Researcher: A phenylalanine among helical alanines and leucines marks the site on our target, a cyclic nucleotide-binding domain-containing protein from Sphingobacteriaceae.

The target: MNTNKLRLPRVAFNNLIAFLNSFKRIDDETFKNELDSEMEYVSYSKPTVIQKENKVANKAFFCIQGMVYAYYKKETGDIVPFRIFQKGEIAVLADSFFNKRRASAGLMACADTNLLSIDSIALKQIFNNHPGAVLLAANILSCILDKDRLRNILLNLKGVDRIREFYQQFPVLALENNLQFMDKQIAAYLHMTSVNFCKLKSEVLPGII

The starting minibinder: MDKEELLKIAKRILDYFKYQIEQIDKSDDDDDDSIEEQRKFAKESYRQHMSMLRFLRSQVDDDDDFEELDELLKRF

In silico complex, binder last:
Amino acid sequence: MNTNKLRLPRVAFNNLIAFLNSFKRIDDETFKNELDSEMEYVSYSKPTVIQKENKVANKAFFCIQGMVYAYYKKETGDIVPFRIFQKGEIAVLADSFFNKRRASAGLMACADTNLLSIDSIALKQIFNNHPGAVLLAANILSCILDKDRLRNILLNLKGVDRIREFYQQFPVLALENNLQFMDKQIAAYLHMTSVNFCKLKSEVLPGII
Amino acid sequence: MDKEELLKIAKRILDYFKYQIEQIDKSDDDDDDSIEEQRKFAKESYRQHMSMLRFLRSQVDDDDDFEELDELLKRF
């Protein structure tokens, strides 16, 4: 029996509802109550794999604090992040979660990350009871597309411009006390070697070592 | 109805991948592994988005208003 689960803060749930309202106003109190009753607040002090590759994804997440990233492994075993989910964003491997296929990627919760979590079975019941929820899922899929589009923009840049664009997209990672995403992981996300990234980073962020 | 909004999102997704594949095909440069990784990622991302669009389509009632989307989804 796990008695140490964090209670669901009202602010965290209200932030999720505000996010969903940005797509379409949710007036259905039954929908909100079902969502509230099925959501779980989870906390990670250390980097934690919250979804393994080659397993069906049974949970979707909303980021309250910290970061989540999606990654794949190269044949060399190297981990390559390809999507970064920040505060106020939904992290989900949608095809695996909804279609019960083995995930082609993993999810990592970064250090000091707090999430809302919902199980796939619970969300399916909510979809069955509230047909309008399909539009919310479609908008979430569109948000994931936007993330991929923004990453493609920066990958088409070269040298210091790629690094500059990265920190424009993720300004929190430029803070000198950032522990959530290490230089090796950033270099992998940017398709750069760690050596070249560190060399060129000093030209973009000269005051940060 | 939600039908018009779902169709808009589906068209946006399909238009993005048409554009992205065109840009990758134009980049014949002998670049490092980045172009090949971008190509592989785009193909897998396209497959996953099409799979999700089929799932979302299955969650709404059949209607003639979805003929265009149904044709696109049958091709893939």

Modeller: Every structure and binding effect here is computed, not measured. Each trial makes substitutions in the reference, meaning the best binder so far.

Researcher: How does binding shift, if at all, with tyrosine in place of Glu37, leucine in place of Phe41 and valine in place of Leu56? The originals touch target Lys74, Phe82 and the Ala137–Ala138 pair, respectively.

Modeller: Predicted binding shifts sharply downward. No reliable pose emerges, so contacts cannot explain why.

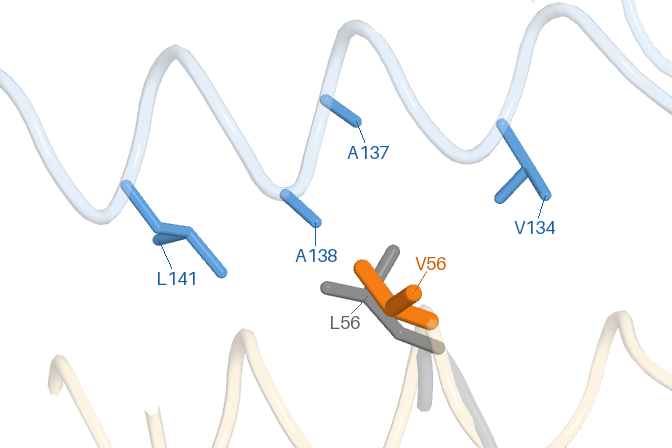
Valine in place of Leu56 near target Ala137 and Ala138, with the old side chain gray, the new one orange and target residues blue. The close-ups each come from a single predicted structure, whose polar contacts are dashed; the description keeps to bonds found in a majority of the models.

Researcher: Estimate the effect of arginine in place of Ile13, which touches target Leu145, and leucine in place of Ser34, which has no steady partner.

Modeller: They likely impair binding greatly, and the binder's placement becomes uncertain. A charge beside a hydrophobic patch may be costly, though neither substitution is isolated.

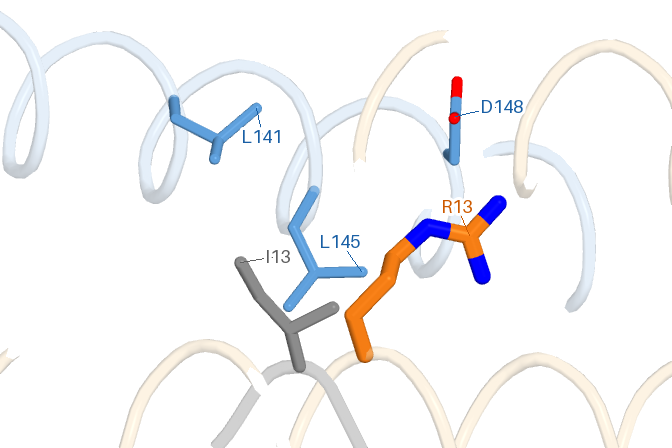
Arginine in place of Ile13, near target Leu141 and Leu145.

Researcher: How would you characterise the bound state with proline in place of Arg12, histidine in place of Met52 and alanine in place of Leu56? Arg12 bonds to target Ser142 and Asp146; the others cover the target's patch around Phe98 and Ala137.

Modeller: It is strongly destabilised in the prediction, with no dependable pose. Proline may disrupt the first helix, and the others may weaken hydrophobic packing.

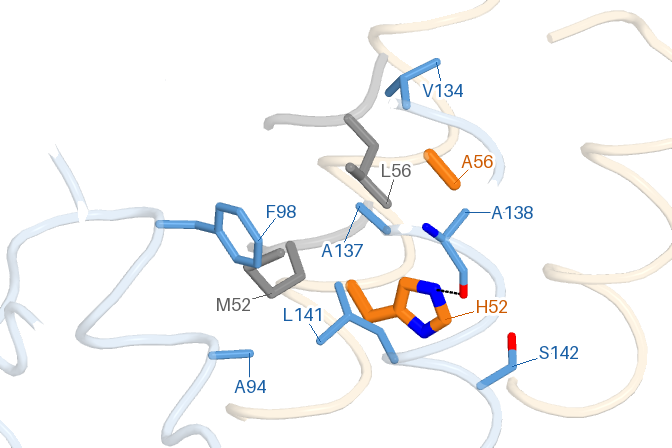
Histidine in place of Met52 and alanine in place of Leu56, near target Phe98 and Ala137.

Researcher: Take histidine in place of Asp2, which lacks steady contacts, and leucine in place of Met52, which touches target Ala94, Asp95, Phe98 and Leu141. True or false: binding matches the reference.

Modeller: False; it is predicted to bind less well. Leu52 keeps those partners except Asp95, and His2 finds none. Either substitution could be responsible.

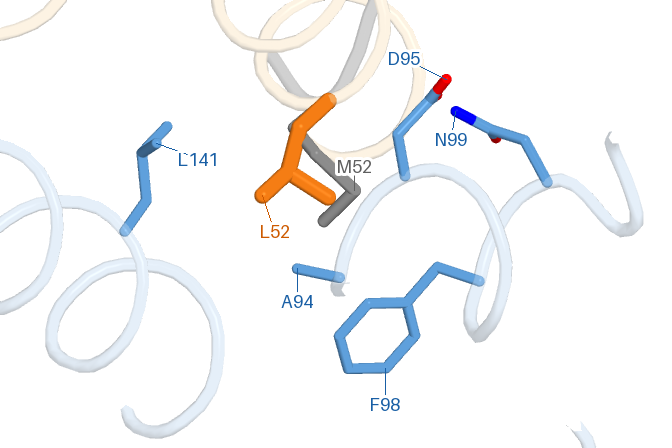
Leucine in place of Met52, near target Asp95, Phe98 and Leu141.

Researcher: Does the complex tighten or loosen with phenylalanine in place of that same Met52, plus asparagine in place of Gln38, which grazes target His191?

Modeller: Neither; modelled binding is about the same, so the reference stays. Asn38 still grazes His191. Phe52 has the same partners as leucine did, so losing target Asp95 seems insufficient to explain the previous result.

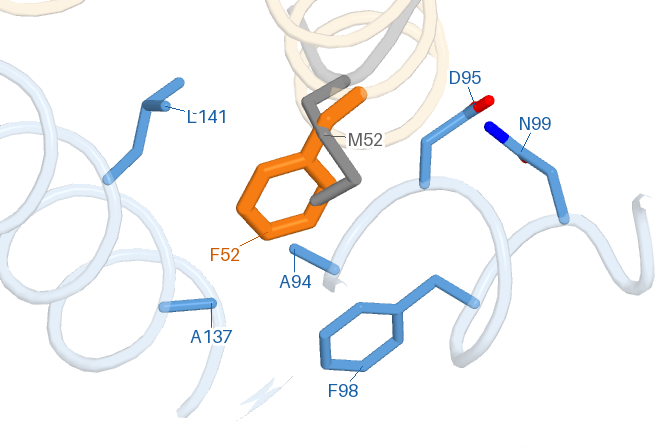
Phenylalanine in place of Met52, near target Ala94, Phe98 and Leu141.

Researcher: How does binding shift with lysine in place of Tyr19, which has no steady partner, and leucine in place of Glu37, which touches target Lys74?

Modeller: Predicted binding shifts upward, and both substitutions enter the reference. Leu37 rests against target His191, binder Leu53 reaches target Leu141, and Lys19 makes no steady contact. Added nonpolar packing may help, though the credit cannot be divided.

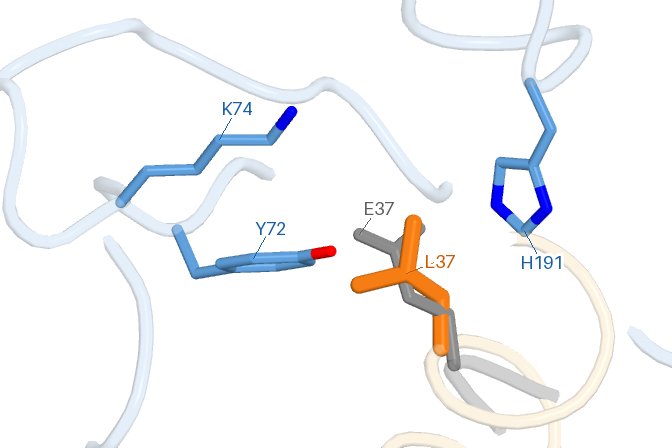
Leucine in place of Glu37, near target Tyr72, Lys74 and His191.

Researcher: Estimate the effect of aspartate in place of Glu5 and threonine in place of Val60. The originals touch target Leu135 and Val134, respectively.

Modeller: They likely maintain binding, and neither is kept. Asp5 holds its contact while Thr60 lets go. Gains and losses elsewhere may balance.

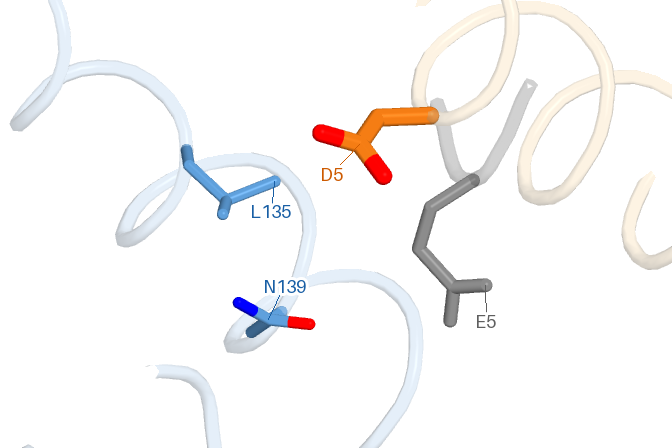
Aspartate in place of Glu5, near target Leu135 and Asn139.

Researcher: What happens to the bound state with glutamine in place of Glu5, lysine in place of Ser45 and histidine in place of Phe55? On the target, the first touches Leu135, the second hydrogen-bonds to Arg83 and Asp148, and the third meets Phe98 and Lys124.

Modeller: It is greatly destabilised in the model. Gln5 only brushes Leu135, Lys45 forms a salt bridge with Asp148 near the target's positive Arg151, and His55 trades Lys124 for target Phe127. A polar ring may suit that aromatic patch poorly.

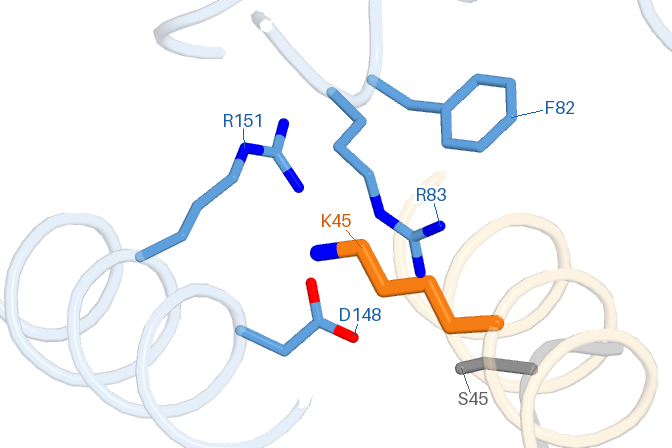
Lysine in place of Ser45, near target Arg83, Asp148 and Arg151.

Researcher: Take alanine in place of Leu37, which touches target His191, and isoleucine in place of Phe41, which touches target Phe82 and Asp148. True or false: binding falls short of the reference.

Modeller: True; predicted binding is far weaker. Ala37 hardly reaches His191, while Ile41 meets target Tyr72 and Phe82. Smaller side chains may underfill this aromatic region.

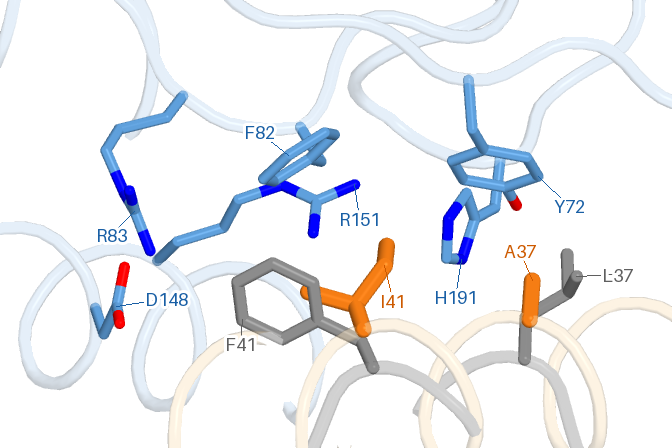
Isoleucine in place of Phe41 and alanine in place of Leu37, near target Phe82 and His191.

Researcher: Does the complex tighten or loosen with threonine in place of both Leu37 and Gln59, which touch target His191 and Val134, respectively?

Modeller: The modelled complex loosens greatly. Thr59 retains Val134, but Thr37 merely skims target Tyr72, again suggesting that leucine's reach matters.

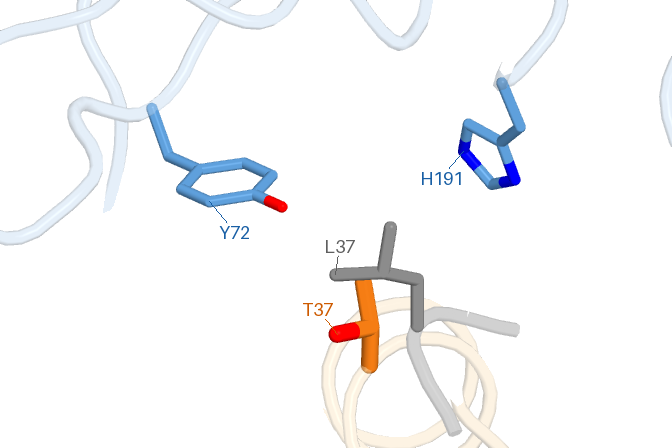
Threonine in place of Leu37, near target Tyr72 and His191.

Researcher: How does binding shift with tryptophan in place of Leu6, threonine in place of Ile9 and aspartate in place of Ser51? Leu6 touches target Val134, Ile9 meets target Ala138 and Asn139, and Ser51 hydrogen-bonds to target Asp95, Asn99 and Arg101.

Modeller: Steeply downward in the prediction, leaving no trustworthy pose. Repulsion from Asp95 or crowding by tryptophan could contribute.

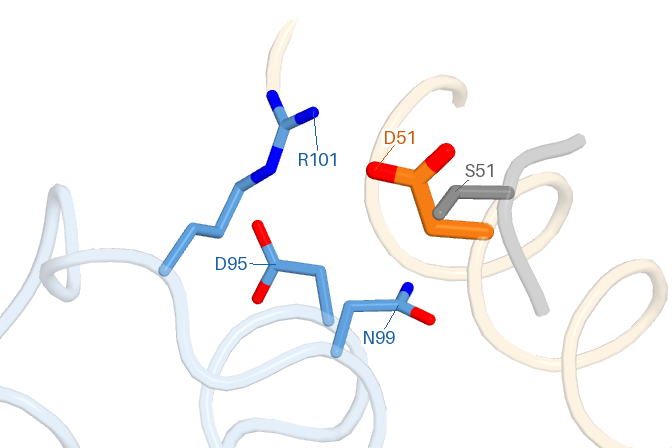
Aspartate in place of Ser51, near target Asp95, Asn99 and Arg101.

Researcher: Estimate the effect of valine in place of Ile9, arginine in place of Gln38 and lysine in place of Ser45. Ile9 touches target Ala138 and Asn139, Gln38 meets target Leu155, and Ser45 bonds to target Arg83 and Asp148.

Modeller: They likely improve binding, and all join the reference. Val9 sits against target Leu141 and Ser142, Arg38 adds hydrogen bonds to target Asn152 and Asn156, and Lys45 forms a salt bridge with Asp148. The polar links may help, but that bridge also appears in a design predicted to be much weaker, so it guarantees nothing.

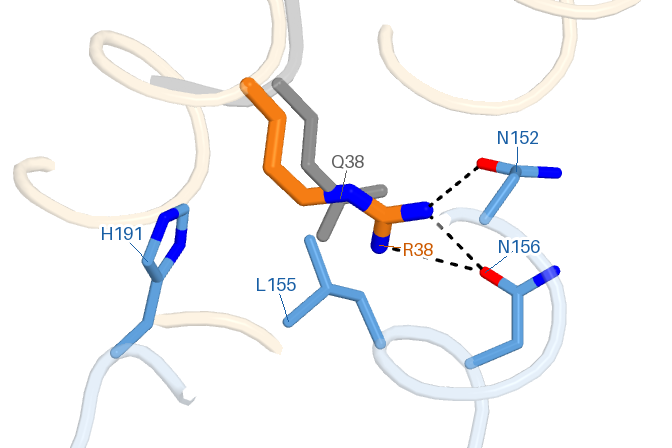
Arginine in place of Gln38, near target Asn152, Leu155 and Asn156.

Researcher: How does the bound state respond to methionine in place of both Phe41 and Phe55, with valine in place of Leu56? Phe41 touches target Tyr72, Val80 and Phe82; the others cover the target's patch around Phe98, Phe127 and Ala137.

Modeller: It is predicted to be severely destabilised, with no settled pose. Lost aromatic packing is plausible, as is valine's poor fit in a helix.

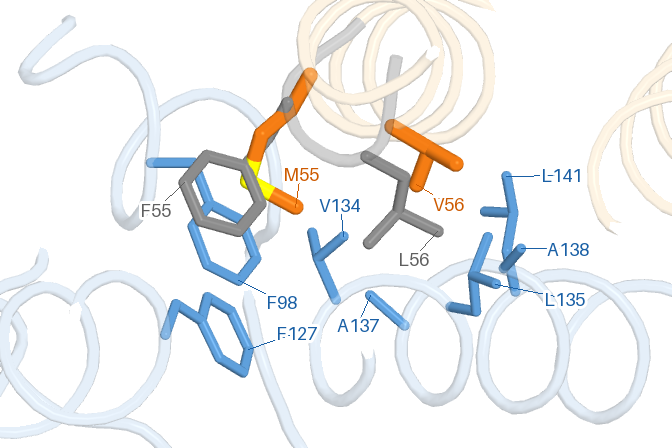
Valine in place of Leu56 and methionine in place of Phe55, near target Phe98, Phe127 and Ala137.

Researcher: Take aspartate in place of Glu5, leucine in place of Arg47 and methionine in place of Leu56. Glu5 touches target Leu135, Arg47 bonds to target Asp95 and Ser104, and Leu56 meets target Phe127, Ala137 and Ala138. True or false: binding matches the reference.

Modeller: False; it is expected to bind less well. Asp5 only grazes Leu135, and Met56 trades Phe127 for target Val134. Leu47 touches Asp95 without arginine's salt bridge or hydrogen bond, which may explain the decline.

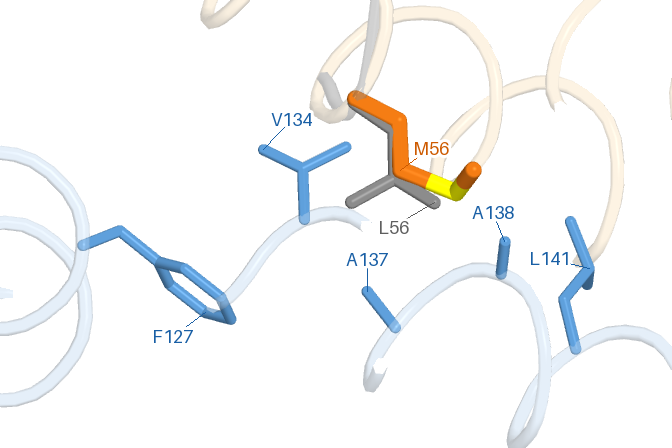
Methionine in place of Leu56, near target Phe127, Val134 and Ala137.

Researcher: Does the complex tighten or loosen with leucine in place of Arg12 and alanine in place of Arg47? These arginines pair with target Asp146 and Asp95, respectively.

Modeller: The computed complex loosens greatly. Leu12 scarcely reaches target Ser142 and Leu145, and Ala47 just brushes Asp95. Losing both salt bridges is the probable cost.

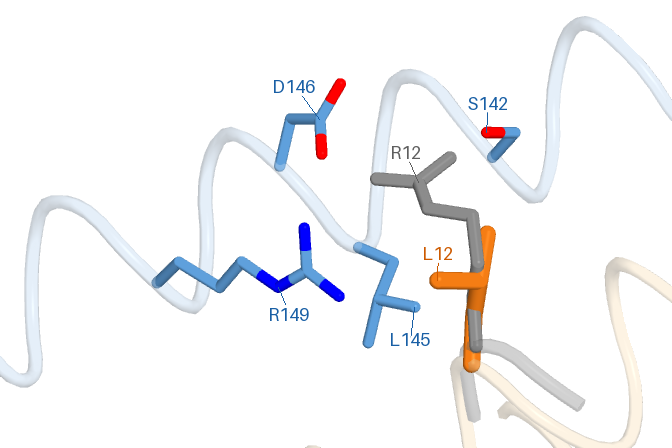
Leucine in place of Arg12, near target Ser142, Leu145 and Asp146.

Researcher: How does binding shift with aspartate in place of Glu5, isoleucine in place of Val9 and leucine in place of Ile13? Glu5 touches target Leu135, and the others share target Leu141.

Modeller: Predicted binding drops sharply, and no pose is convincing. The substitutions look conservative, and there are no contacts to explain the result.

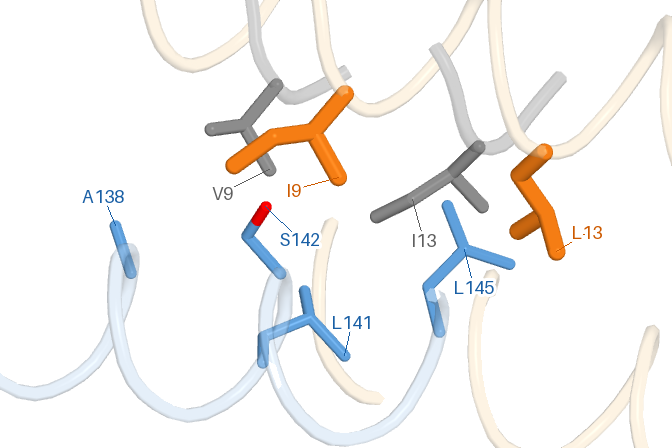
Isoleucine in place of Val9 and leucine in place of Ile13, near target Leu141 and Leu145.

Researcher: Which design is best overall?

Modeller: The one carrying Val9, Lys19, Leu37, Arg38 and Lys45, which is predicted to bind better than the start.

Its sequence: MDKEELLKVAKRILDYFKKQIEQIDKSDDDDDDSIELRRKFAKEKYRQHMSMLRFLRSQVDDDDDFEELDELLKRF

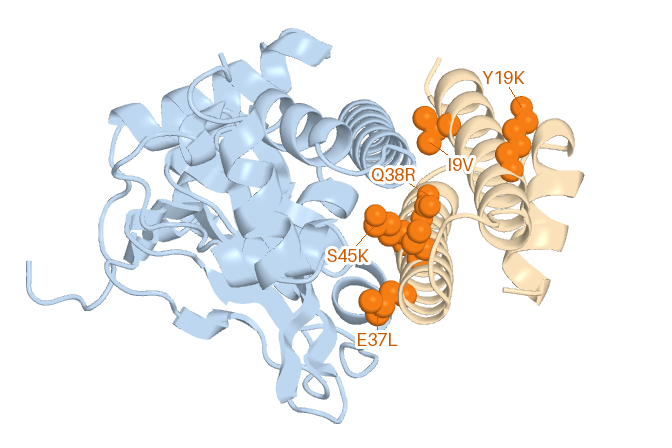
The final complex, with the target pale blue, the binder pale orange and side chains that differ from the start as orange spheres.

Researcher: What does this target want from a binder?

Modeller: The substitutions come in groups, so single-position preferences are inferences. The predictions favor bulky hydrophobic side chains at binder positions 52, 55 and 56, covering target Phe98, Phe127 and Leu141; methionine or phenylalanine appears acceptable at 52. They also favor Leu37 against target His191, an aromatic ring at 41 against target Phe82, and Val9 with Ile13 beside target Leu141.

Around that packing, they favor positive Arg12, Lys45 and Arg47 facing target Asp146, Asp148 and Asp95, with hydrogen bonds from Arg38 and Ser51. They argue against removing those arginines, shrinking the hydrophobic anchors or making them polar, placing an acid beside target Asp95, or putting proline in the first helix.